Researcher: The starting design is a 66-residue minibinder: GEEEEEEEEDDANLTPRQRKARYVYRFHKKIFRRLERSGYMSDRQLEIMDRNLEVFKRRYRRALRQ

Its target is the cyclin-dependent kinases regulatory subunit: MTHELAARIEYSEKYVDDTHEYRHVLLPKEMQRSLPDRLLAETEWRQLGVQQSRGWVHYAIHKPEPHILLFRRPLGTDPTTGRVNSSMEREAKEKYAQEMGQVRQ

Folding the sequences together gives this model.
Amino acid sequence: MTHELAARIEYSEKYVDDTHEYRHVLLPKEMQRSLPDRLLAETEWRQLGVQQSRGWVHYAIHKPEPHILLFRRPLGTDPTTGRVNSSMEREAKEKYAQEMGQVRQ
Amino acid sequence: GEEEEEEEEDDANLTPRQRKARYVYRFHKKIFRRLERSGYMSDRQLEIMDRNLEVFKRRYRRALRQ
Repeated sequence: MTHELAARIEYSEKYVDDTHEYRHVLLPKEMQRSLPDRLLAETEWRQLGVQQSRGWVHYAIHKPEPHILLFRRPLGTDPTTGRVNSSMEREAKEKYAQEMGQVRQ
Repeated sequence: GEEEEEEEEDDANLTPRQRKARYVYRFHKKIFRRLERSGYMSDRQLEIMDRNLEVFKRRYRRALRQ
């Protein structure tokens, strides 16, 4: 797409639960009408100008504002390969438990 | 109080790291609130967003302390 539209893409920080990490990517509102009414494959959202590491899956459509892309990938996903290995998964789950345990109460 | 603009004046006094932490917190607060208001998010997703918004808030408060 044009470089001006790609420059206006906004990326959230990652947020987590006990199994996945998540990210919202906000496309310019002008792109909303050109989005298909279905989940995008990786090649498709990269062609829109979304630049992020490997392993992200467009997993849900927020119908009122479909230009807000909802991404997730498993905890412990290697950002270079997009794959999960057991040591990375274990480390990620420990970090989640430590950080989120203090929010619970 | 004449003006309640202290957040903008605080912006002028923040380091780049503190400004980033504030932007991260405010950005996620804005987007999570929009998603929550939609009625399209499950109770599980709302819980995840609320817990993580608190994490972003704590990071911002920690950055303010240096």

How does the binder sit?

Modeller: All structures and effects here are computed predictions, with no lab measurement behind them. On the binder's first helix, F27, I31, F32 and L35 cover target S12, Y15, H24, L26 and H62, while R34 pairs with target E65. Y40, in the connecting loop, rests on target K63 and P64. The second helix lays I48, N52 and F56 around target Y15, and also reaches the target's tail, from E99 to V103.

Researcher: The first step makes two swaps in the second helix, I48Y and N52W. I48 touches target Y15, D17 and Y22; N52 touches target Y15 and hydrogen-bonds to the V16 backbone. Verdict?

Modeller: Predicted to be detrimental. W52 keeps the bond and adds target Y96, E99 and M100, but Y48 leaves target Y15 and Y22, and binder R44 loses its salt bridge to target D17. The two bulky rings may disturb a close fit.

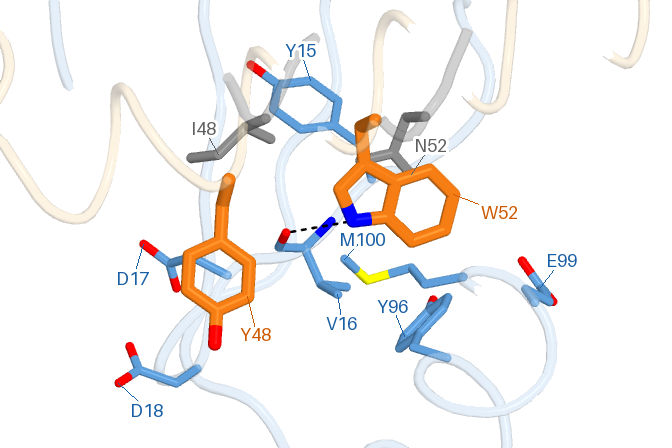
N52W and I48Y near target Y15, D17 and M100, with old side chains gray, new ones orange and target residues blue. Throughout, dashed lines are the polar contacts of just the one model drawn; the text follows the consensus of the predictions, so the two can differ.

Researcher: S38, on the first helix, grazes target H62 and P64, and I48 lies against target Y15, D17 and Y22. Briefly, S38H with I48K, and binding?

Modeller: The pair is predicted to impair it severely, and no reliable pose emerges. A charge between the target's tyrosines could be costly, though the histidine may contribute.

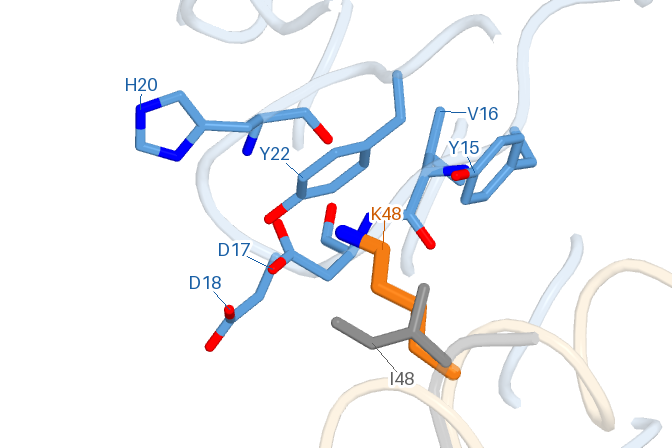
I48K laid onto the parent's pose, near target Y15, D17 and Y22.

Researcher: Binder R58 hydrogen-bonds to the backbone of target Q102, while S38 skims target H62. Do S38D and R58M improve, impair or maintain binding?

Modeller: They are expected to maintain it. D38 hydrogen-bonds to target H62 but approaches the like-charged E65. M58 still touches target Q102, without the bond. Gains and losses may cancel, and the starting design remains the parent, the best so far.

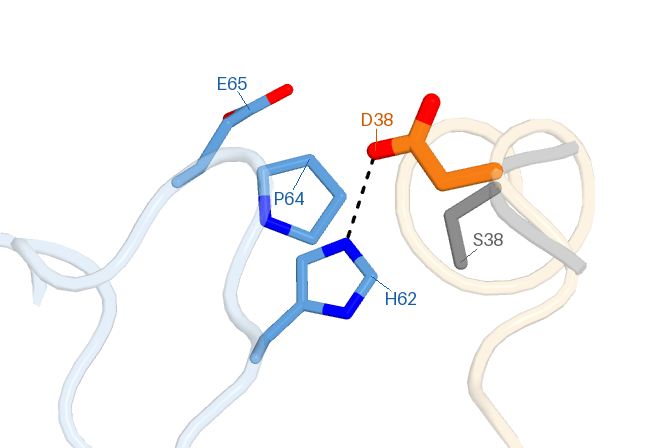
S38D beside target H62, P64 and E65.

Researcher: On the second helix, R51 leans on target V103, and F56 on target E13 and Y15. What do R51M and F56L do to binding?

Modeller: They weaken predicted binding. M51 shifts to target M100 and R104, and L56 finds no lasting partner. Losing either the arginine or the ring could be responsible.

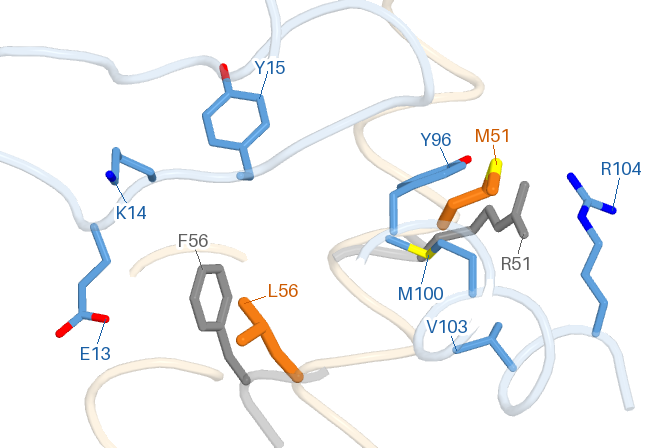
R51M and F56L with target E13, Y15, M100, V103 and R104.

Researcher: Take those positions again, facing target V103 and Y15. Verdict on R51E with F56Y?

Modeller: Detrimental, as modelled. E51 forms a salt bridge with target R104, and Y56 hydrogen-bonds to the backbone of target K14, but the earlier packing goes. New polar bonds may not repay the cost of shedding water.

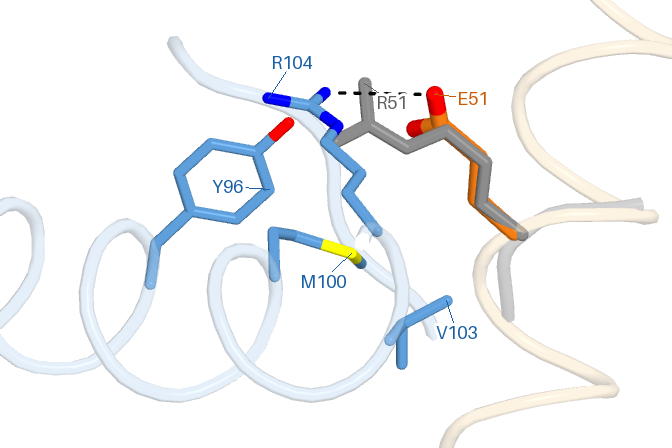
R51E near target M100, V103 and R104.

Researcher: F27, on the first helix, covers target S12 and L26, and R58 bonds to target Q102. In short, how do F27M and R58L affect binding?

Modeller: No notable effect is predicted, so neither is kept. M27 only brushes target E10, and L58 moves to target V103. The original contacts seem dispensable in this combination.

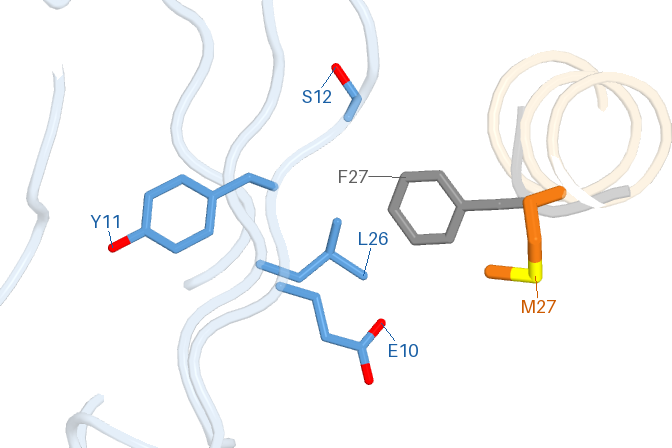
F27M beside target E10, S12 and L26.

Researcher: R51H and R58H replace the arginines that meet target V103 and Q102. Is binding likely to improve, suffer or hold?

Modeller: It is expected to suffer. H51 touches target M100 and H58 target V103, and the backbone bond to target Q102 disappears. Shorter, mostly neutral histidines may suit this stretch near the target's acidic E99 less well.

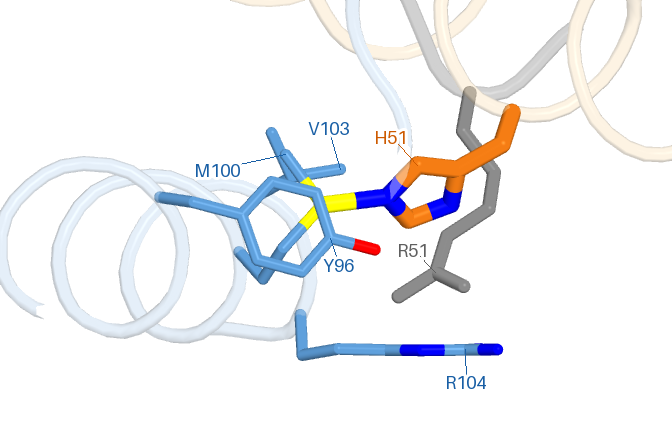
R51H near target Y96, M100 and V103.

Researcher: Binder I31 sits on target L26, and N52 meets target Y15 and the V16 backbone. What happens to binding with I31R and N52F?

Modeller: It weakens sharply in the prediction, leaving the binder's placement uncertain. Arginine brings charge to a greasy contact, and phenylalanine's side chain cannot hydrogen-bond as asparagine's does. Either might matter.

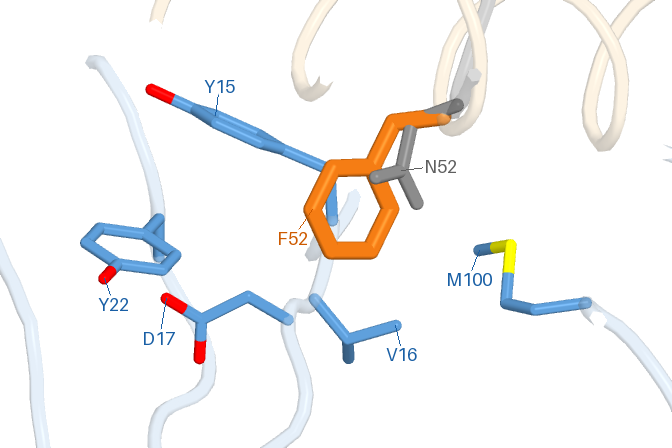
N52F laid onto the parent's pose, near target Y15, V16 and M100.

Researcher: M49, on the second helix, has only a glancing contact with target Y15, while R58 holds target Q102. Verdict on M49I with R58V?

Modeller: Computed as detrimental. I49 stays marginal, V58 has no steady partner, and binder V55 slips from target M100 to V103. Both new side chains are beta-branched, which may strain the helix.

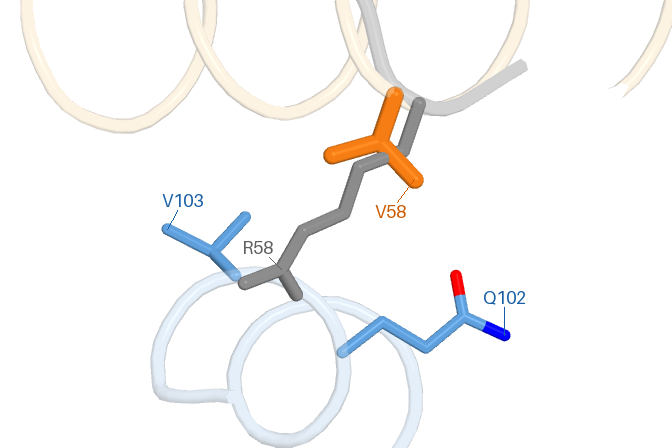
R58V with target Q102 and V103.

Researcher: Binder L35 meets target H24 and H62, and F56 meets target E13 and Y15. Briefly, L35I with F56Y?

Modeller: They impair predicted binding. The pose is too uncertain to read contacts from. Branching near the backbone at 35, or an added hydroxyl at 56, might spoil the fit.

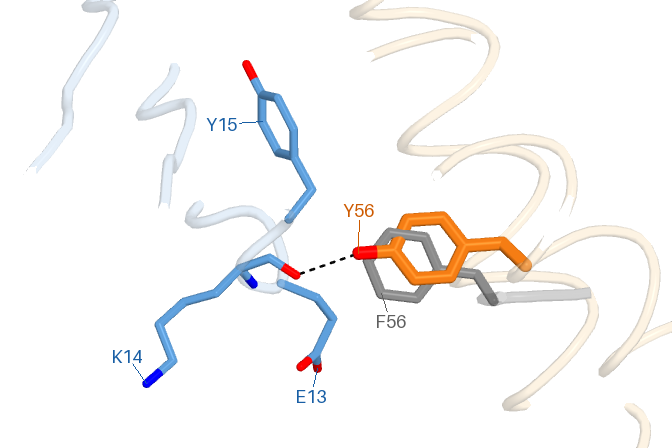
F56Y beside target E13, K14 and Y15.

Researcher: Binder E54 touches target V103. What is your estimate for E54D together with F56Y, which again alters the ring against target Y15?

Modeller: Binding is predicted to decline, again without a trustworthy pose. F56Y has now fared worse alongside three different swaps, which casts suspicion on the hydroxyl without isolating it.

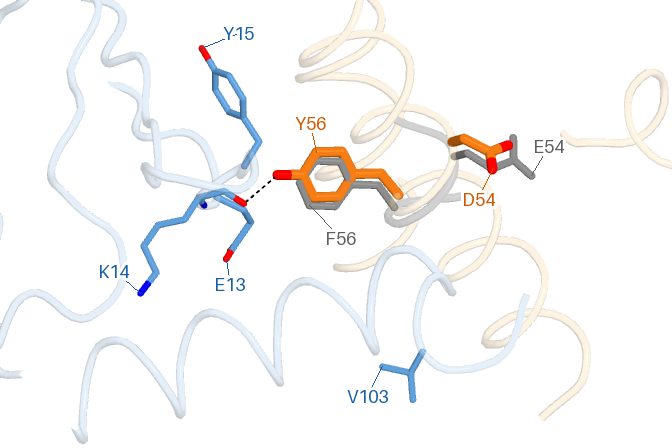
F56Y and E54D with target E13, Y15 and V103.

Researcher: I31S and F56V shrink the side chains lying on target L26 and on target E13 and Y15. What do they do to binding?

Modeller: Nothing notable; modelled binding holds steady, and the parent stays. V56 loses contact, but S31 hydrogen-bonds to target H24, and binder R34 gains target I68. These gains may compensate; either way, a ring at 56 appears not to be essential.

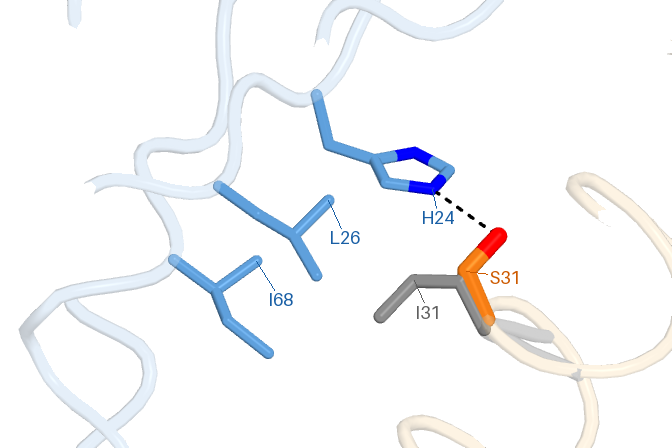
I31S near target H24, L26 and I68.

Researcher: Binder F27 rests on target S12 and L26, and E54 on target V103. Verdict on F27M with E54K?

Modeller: Predicted to be beneficial, and this becomes the parent. M27 keeps both contacts, while K54 has no settled partner. Binder M49 now presses on target Y15 and H24, and binder H28 trades target S12 and E13 for Y15. F27M was neutral alongside R58L, so the charge reversal may help, perhaps through distant attraction to target E99, but the contacts don't establish that.

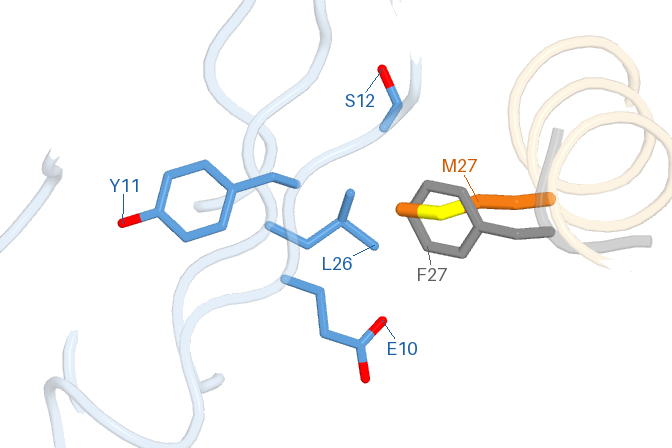
F27M with target E10, Y11, S12 and L26.

Researcher: In this parent, R34 forms a salt bridge with target E65, and S38 skims target H62 and P64. In brief, R34I with S38R, and binding?

Modeller: They impair it, by prediction. I34 touches target E65 and I68 and makes a backbone hydrogen bond to target H62, while R38 meets target P64. The relocated arginine doesn't restore the salt bridge, which may explain the loss.

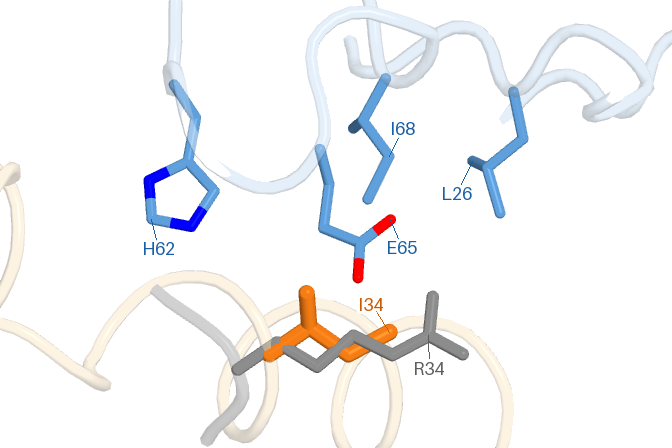
R34I beside target H62, E65 and I68.

Researcher: Binder L35 now touches only target H62, and R58 just grazes target E99 and Q102. Would L35F and R58L improve, impair or maintain binding?

Modeller: They are expected to improve it, and both carry forward. F35 spans target H24, H62, I68 and L70, whereas L58 hardly reaches target Q102 and V103. The larger ring filling that partly hydrophobic patch is the likelier cause, although the swaps come together.

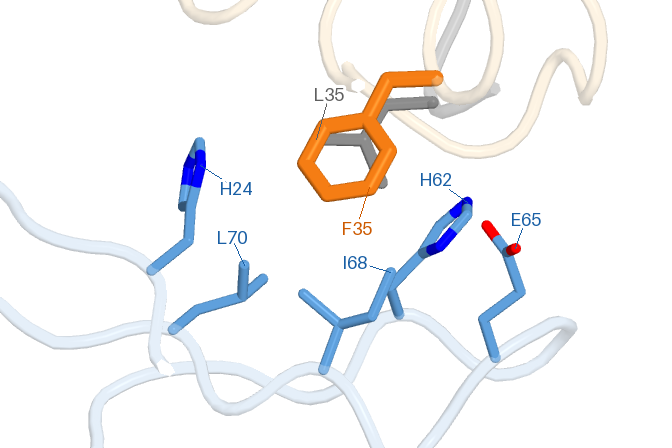
L35F among target H24, H62, I68 and L70.

Researcher: Binder R34 and R44, one on each helix, pair with target E65 and D17. What do R34Y and R44L do to binding?

Modeller: They greatly weaken predicted binding, with no dependable pose. Neither replacement can form a salt bridge, so the binder probably loses two charged anchors at once.

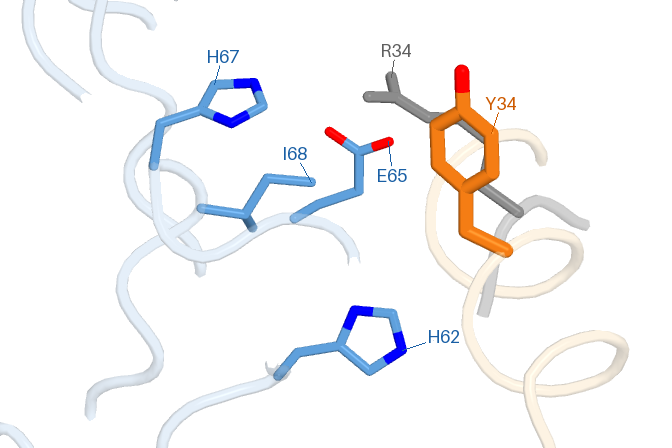
R34Y near target H62, E65 and I68.

Researcher: H28, on the first helix, lies on target Y15, and L58 brushes target Q102 and V103. Verdict on H28M with L58D?

Modeller: Neutral in the prediction, so the parent is unchanged. M28 moves to target S12 and E13, and D58 makes no stable contact. Binder F32 gains target Y15, while binder M27 and I31 leave target L26. It looks like an even exchange.

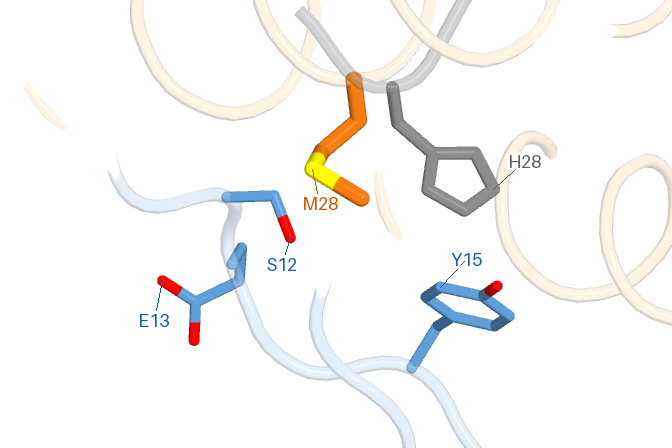
H28M with target S12, E13 and Y15.

Researcher: V24, on the first helix, touches target E13, and the loop's Y40 rests on target K63 and P64. Briefly, V24D with Y40W?

Modeller: They improve predicted binding and join the parent. W40 keeps the same partners, perhaps covering them better with its broader ring, and binder S38 settles against target P64. D24 sits near the like-charged target E13, but binder K20 gains a salt bridge to that glutamate. Which swap helps is unresolved.

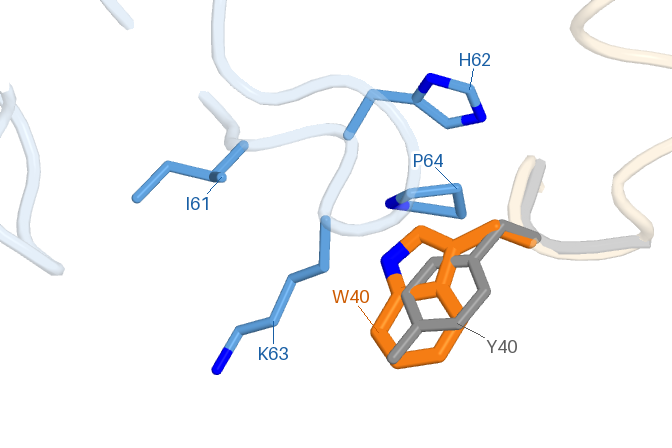
Y40W beside target H62, K63 and P64.

Researcher: Binder F35 contacts target H24, H62, I68 and L70, and F56 contacts target E13 and Y15. What is your estimate for F35T with F56D?

Modeller: Binding is expected to fall steeply, and the binder cannot be placed with confidence. Threonine is probably too small for its patch, and aspartate may repel target E13.

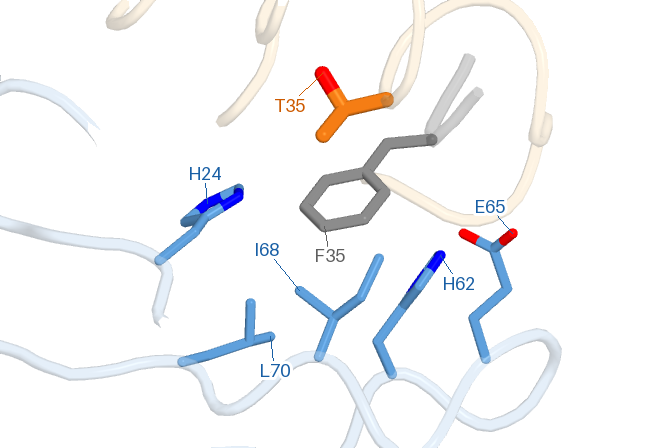
F35T among target H24, H62, I68 and L70.

Researcher: Which design is best overall?

Modeller: The one carrying V24D, F27M, L35F, Y40W, E54K and R58L: GEEEEEEEEDDANLTPRQRKARYDYRMHKKIFRRFERSGWMSDRQLEIMDRNLKVFKLRYRRALRQ

It is predicted to bind far better than the start, with a confidently modelled interface.

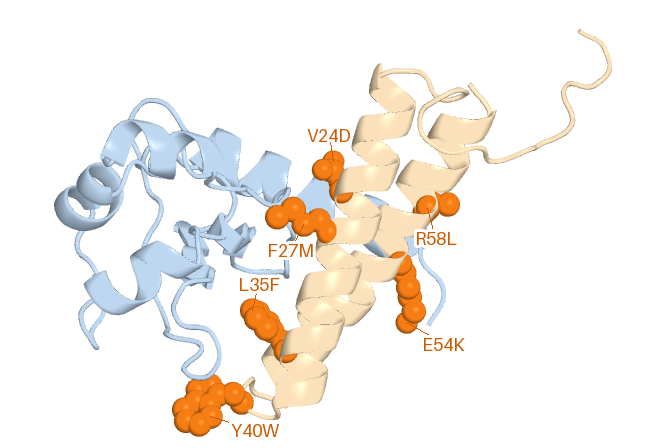
The final complex, with the target pale blue, the binder pale orange and side chains that differ from the start as orange spheres.

Researcher: So what does this target want from a binder?

Modeller: The predictions favor broad nonpolar packing flanked by positive charges, though paired swaps leave individual credit uncertain. That means phenylalanine at binder position 35 against target H24, H62, I68 and L70, and a large aromatic at 40 over target K63 and P64. Around target Y15, the favored design keeps hydrophobic I48, M49 and F56, with small, polar N52 bonding to the target backbone and Q45 to target Y15 and Y59. Binder K20, R34, R44 and R59 answer target E13, E65, D17 and E99, respectively.

The predictions also favor keeping binder R51 and combining methionine at 27 with lysine at 54. Position 58 accepts several side chains, and 28 tolerates methionine. They disfavor combinations that remove the arginine salt bridges, put bulky rings at 48 or 52, add positive charge at 31 or 48, use beta-branched residues at 35, or place tyrosine or aspartate at 56.